The binder covered a patch of an XRE family transcriptional regulator from Eubacteriales where a helix presented hydrophobic side chains among glutamates, bordered by a second helix and by loops of mixed polar and nonpolar residues. All structures were computed, and every statement about binding reflects a prediction of the interface rather than a measurement.

Target sequence: MKKAKSTGELTNAIIQTTDIKGYISDNDKEFIHKPFHTILMDIIVEKDLDNKDVIEKSSLNRVYFYHLLSGKRKPSRNKVIQLAFGLGLDLDETQQLLKISRMKELYSKLKRDAIIIYAISNKMSLVEAEILLEEEDAEIICT

Starting nanobody (VHH): QVQLQESGGGLVQAGGSLRLSCAASGNTSSLIVMGWYRQAPGKEREFVAAIDIGGNTAYADSVKGRFTISRDNAKNTVYLQMNSLKPEDTAVYYCASVGRKYWGQGTQVTVSS

Residues are numbered sequentially along each chain, not by an antibody scheme, and all replacements were in the binder. Initially, binder F47, A50 and V98 lay against target I131, while binder D52, N56 and G99 formed hydrogen bonds to target S59, the E56 backbone and E134, respectively.

## Mutant 1

I32->H/D52->L/A58->L altered CDR1 and CDR2. I32 had contacted target C142, D52 had engaged target S59 and V127, and A58 had grazed target V127 and E128. After these replacements, predicted affinity was far lower than for the starting design. No reliable binding mode emerged, and this mutant alone could not separate the three effects.

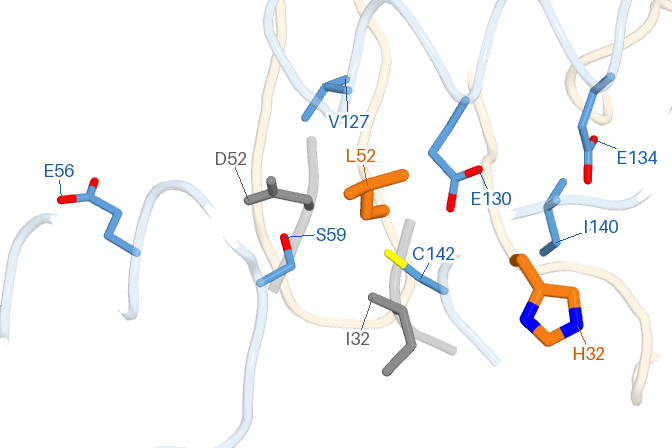
D52->L and I32->H near target S59, V127 and C142, with old side chains gray, new ones orange and target residues blue. Here and below, any dashes link polar atoms that lie close in one sampled model; only those that persist from model to model count as bonds in the text.

## Mutant 2

D52->L alone replaced the aspartate that hydrogen-bonded to target S59 and touched V127. It was expected to weaken binding greatly, and the starting design was retained. The complex could not be modelled with confidence. A leucine side chain cannot accept the serine's hydrogen bond, on which this design may have depended.

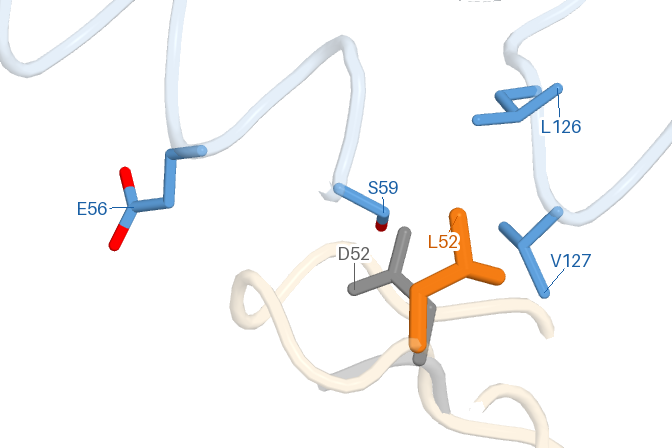
D52->L beside target E56, S59, L126 and V127.

## Mutant 3

I53->L changed a CDR2 residue that only brushed target S59. Predicted affinity increased relative to the start, making this the best design so far. L53 remained peripheral, but binder A58 now rested against target V127. Moving the side-chain branch away from the backbone may have let the loop settle differently.

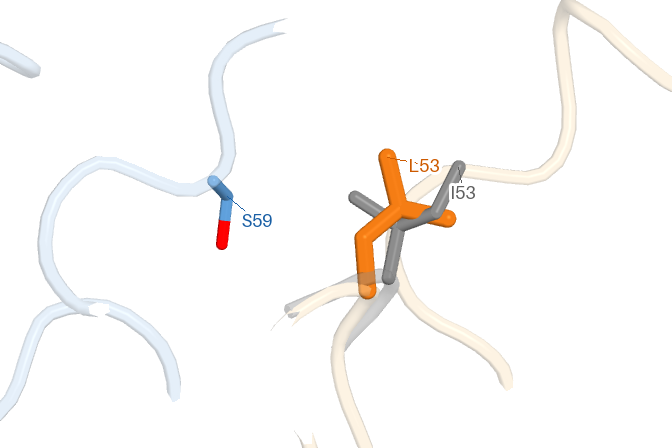
I53->L beside target S59.

## Mutant 4

V33->F/G54->Y/R100->K spanned all three CDRs, where V33 had touched target C142, G54 had skimmed target E56, and R100 had lain against target E134. Together they had a roughly neutral influence on predicted binding and were not kept.

F33 contacted target L126, V127, E130 and C142. Y54 met target I55, E56 and S59 and hydrogen-bonded to the L60 backbone. K100 added a backbone hydrogen bond to target E134 and a salt bridge to D137, while binder A58 shifted from target V127 to E128. The added contacts did not explain the unchanged result, although gains and costs may have cancelled.

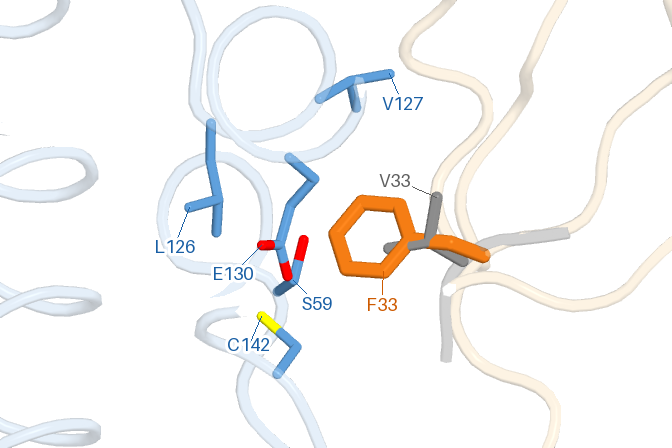
V33->F among target L126, V127, E130 and C142.

## Mutant 5

G54->E/G99->P/R100->E replaced the glycine near target E56 and two CDR3 residues that engaged target E134, G99 through its backbone. Afterward, computed affinity was far below that of the best design so far, and the binder had no dependable placement. Proline lacks a backbone amide hydrogen to donate, and both new glutamates would lie near target carboxylates. Any of these could have contributed.

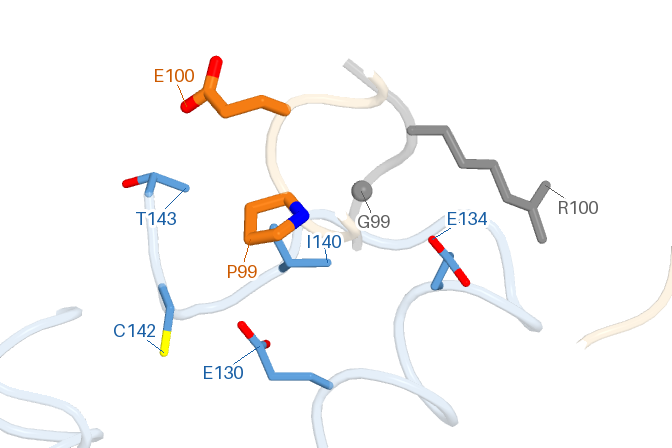
G99->P and R100->E laid onto the earlier design's pose, near target E130, E134, I140 and C142.

## Mutant 6

A58->L enlarged a CDR2 residue resting on target V127. It was expected to leave binding about as it was and was not carried forward. L58 reached target V127, E128 and I131, and binder L53 sat more closely against target S59. The helix surface apparently had room for leucine, without a net benefit here.

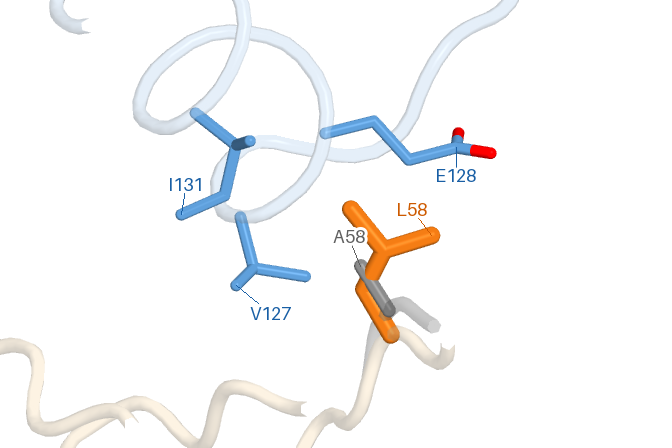
A58->L against target V127, E128 and I131.

## Mutant 7

D52->E/N56->D/R100->W changed the hydrogen-bond partners of target S59 and the E56 backbone, along with the arginine against target E134. Predicted affinity decreased sharply relative to the best design so far, and no trustworthy contacts could be assigned. Exchanging an amide for a carboxylate and removing a positive charge may have suited this acidic surface poorly, but neither effect was isolated.

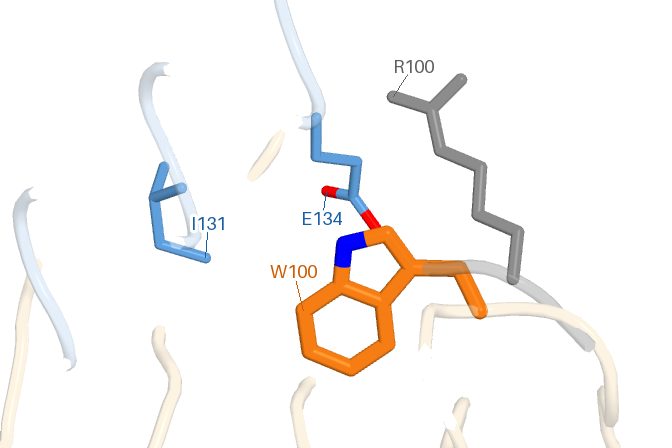
R100->W laid onto the earlier design's pose, beside target I131 and E134.

## Mutant 8

I32->R put a long cationic side chain where isoleucine had touched target C142. This disfavored binding in the prediction and was set aside. R32 kept that contact and hydrogen-bonded to the target S59 backbone, but came close to target K79. Binder Y37 also lost a hydrogen bond to target E134, and binder A58 left target V127. Charge repulsion and these losses probably outweighed the new bond.

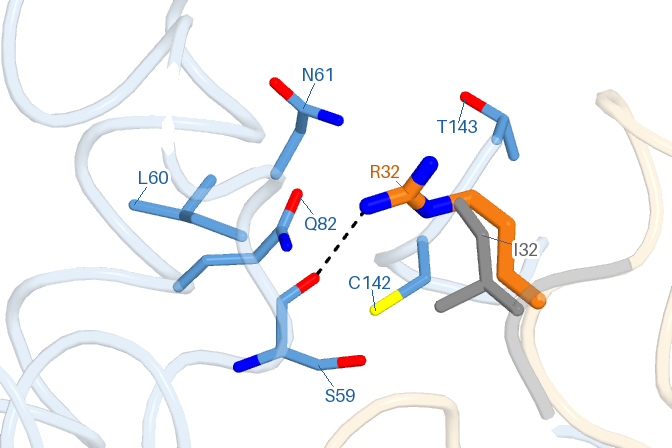
I32->R near target S59, L60, N61 and C142.

## Mutant 9

I32->N/L53->F/G99->L affected packing against target C142, a glancing contact with target S59 and the backbone hydrogen bond to target E134. With these replacements, modelled affinity was much lower than for the best design so far, and the binding geometry was uncertain. Lost hydrophobic contact at position 32 or excess bulk at 53 or 99 were possible causes.

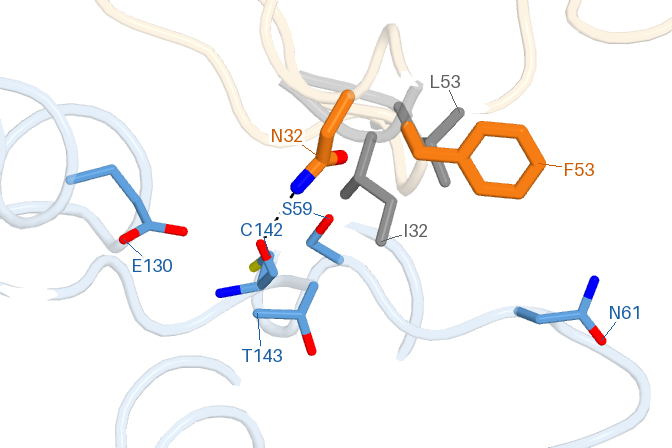
I32->N and L53->F near target S59, N61 and C142.

## Mutant 10

D52->L again removed the hydrogen-bond partner of target S59, now in the design carrying L53. It was predicted to weaken binding severely. No convincing complex resulted, suggesting that L53 could not compensate for the missing polar contact.

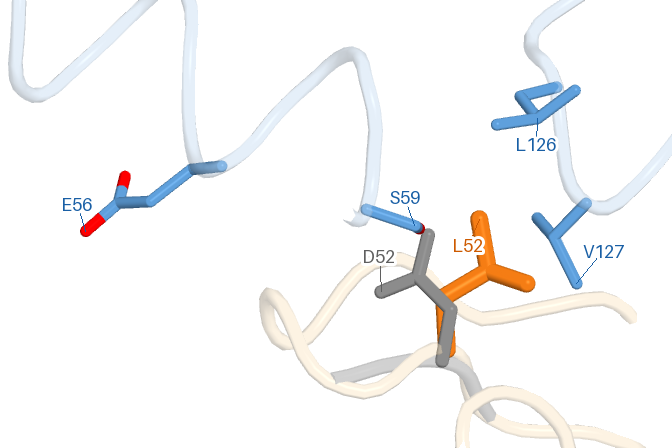
D52->L laid onto the earlier design's pose, near target E56, S59, L126 and V127.

## Mutant 11

L53->Y introduced an aromatic ring where leucine had scarcely reached target S59. Computed affinity decreased relative to the best design so far, so leucine stayed. Y53 made the same marginal contact, which left the loss unexplained.

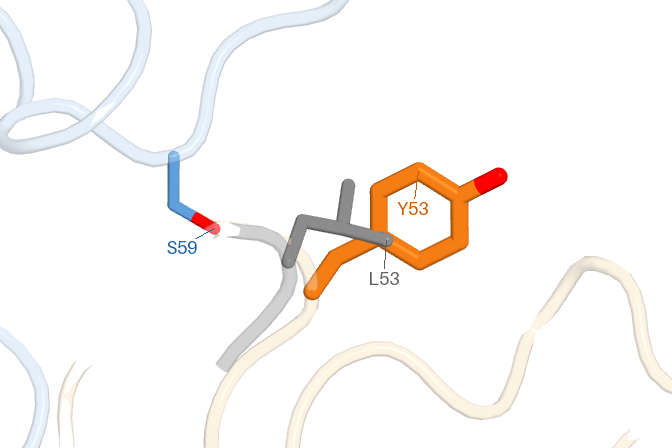
L53->Y beside target S59.

## Mutant 12

V98->Q replaced the CDR3 valine then seated against target E130 and I131. It strongly disfavored predicted binding, and the binder could not be placed reliably. A longer, polar side chain was probably a poor substitute for compact hydrophobic packing on the helix.

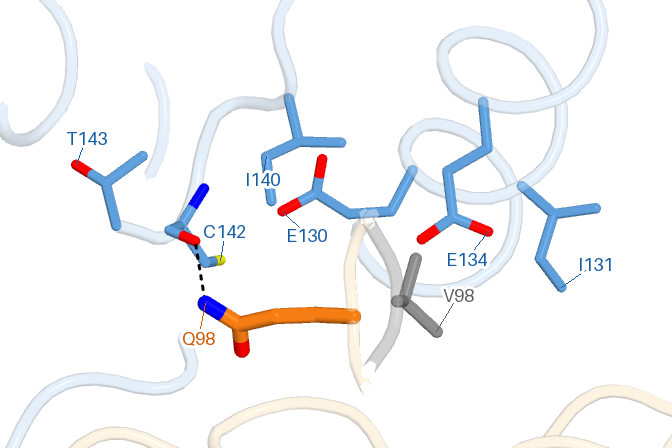
V98->Q near target E130, I131 and E134.

## Mutant 13

D52->E lengthened the side chain bonded to target S59 by one methylene. After this replacement, predicted affinity was far lower than for the best design so far, with no well-defined interface. Charge alone was therefore insufficient, and the hydrogen bond likely required aspartate's shorter reach.

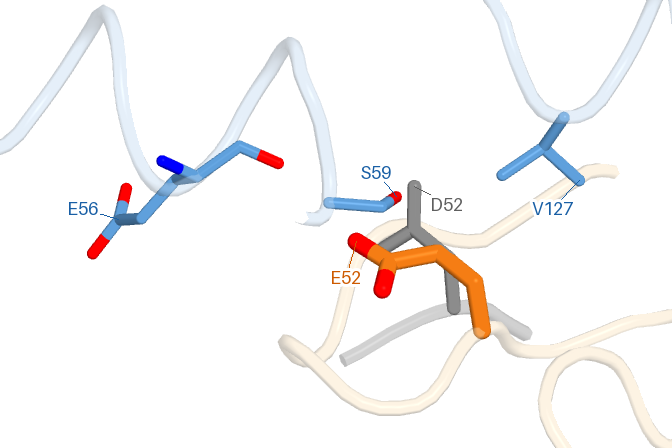
D52->E near target E56, S59 and V127.

## Mutant 14

G54->Y alone replaced the CDR2 glycine that had skimmed target E56. It was expected to improve binding and joined L53 in the best design so far. Y54 lay across target I55, E56, S59 and L60 and hydrogen-bonded to the L60 backbone, while binder A58 moved from target V127 to E128. Tyrosine apparently covered surface that glycine left open, a benefit that the accompanying replacements may have offset in mutant 4.

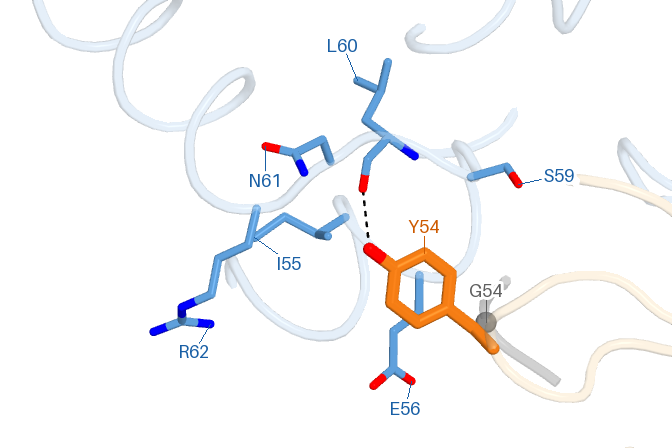
G54->Y among target I55, E56, S59, L60 and N61.

## Mutant 15

I32->H/D52->L/A58->L repeated the replacements of mutant 1 in the design carrying L53 and Y54. Here I32 touched target C142, A58 touched target E128, and D52 contacted target V127 without bonding to S59. Predicted affinity increased relative to the best design so far, and all three were kept.

H32 hydrogen-bonded to target S59 while retaining C142. L52 packed against target S59, L126 and V127, and L58 against target V127, E128 and I131. Binder V33 gained target E130 and I140, binder Y54 exchanged target I55 and E56 for N61, and binder Y37 lost its bond to target E134.

The reversal from mutant 1 depended on the background. Plausibly, Y54 anchored CDR2 and made the aspartate dispensable, freeing position 52 for hydrophobic packing while histidine served the serine. No single replacement could be credited.

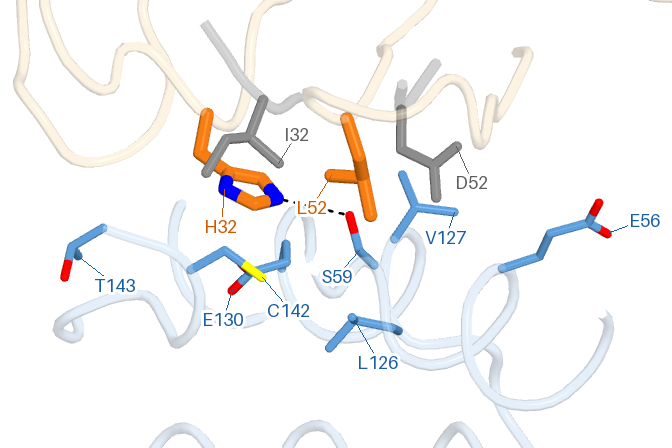
D52->L and I32->H among target S59, L126, V127 and C142.

## Resulting design and target preferences

Mutant 15 was the best overall. It carried I32->H/D52->L/I53->L/G54->Y/A58->L, had a confidently modelled interface and was predicted to bind far better than the start.

Final sequence: QVQLQESGGGLVQAGGSLRLSCAASGNTSSLHVMGWYRQAPGKEREFVAAILLYGNTLYADSVKGRFTISRDNAKNTVYLQMNSLKPEDTAVYYCASVGRKYWGQGTQVTVSS

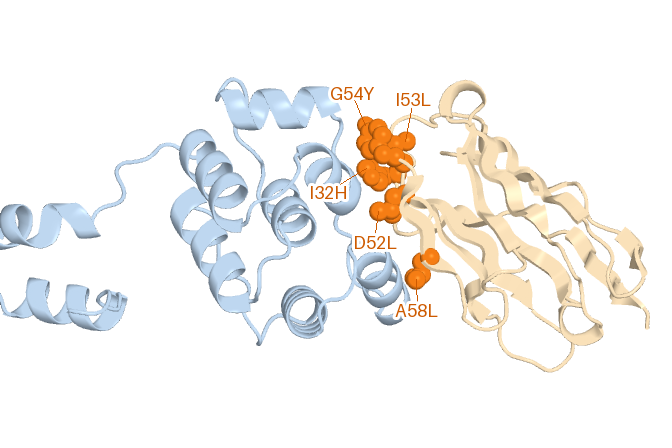
The whole final complex, with the target pale blue, the binder pale orange and side chains that differ from the start as orange spheres.

The predictions favored hydrophobic cover of target L126, V127 and I131 by binder F47, A50, L52, L58 and a compact V98, with binder V33 against target E130 and I140. Along target E56 to N61, they favored a binder with tyrosine at 54, hydrogen-bonding H32 and N56, and leucine rather than isoleucine or tyrosine at 53. Target E134 and D137 were met by salt bridges from binder K101, and target E134 also by the binder G99 backbone.

The predictions disfavored arginine at binder position 32, glutamate at 52 and glutamine at 98, as well as combinations that replaced G99 or added negative charge near this acidic surface. Leucine at 52 was favored only alongside H32, L53, Y54 and L58. Wherever aspartate still held target S59, the predictions favored keeping it.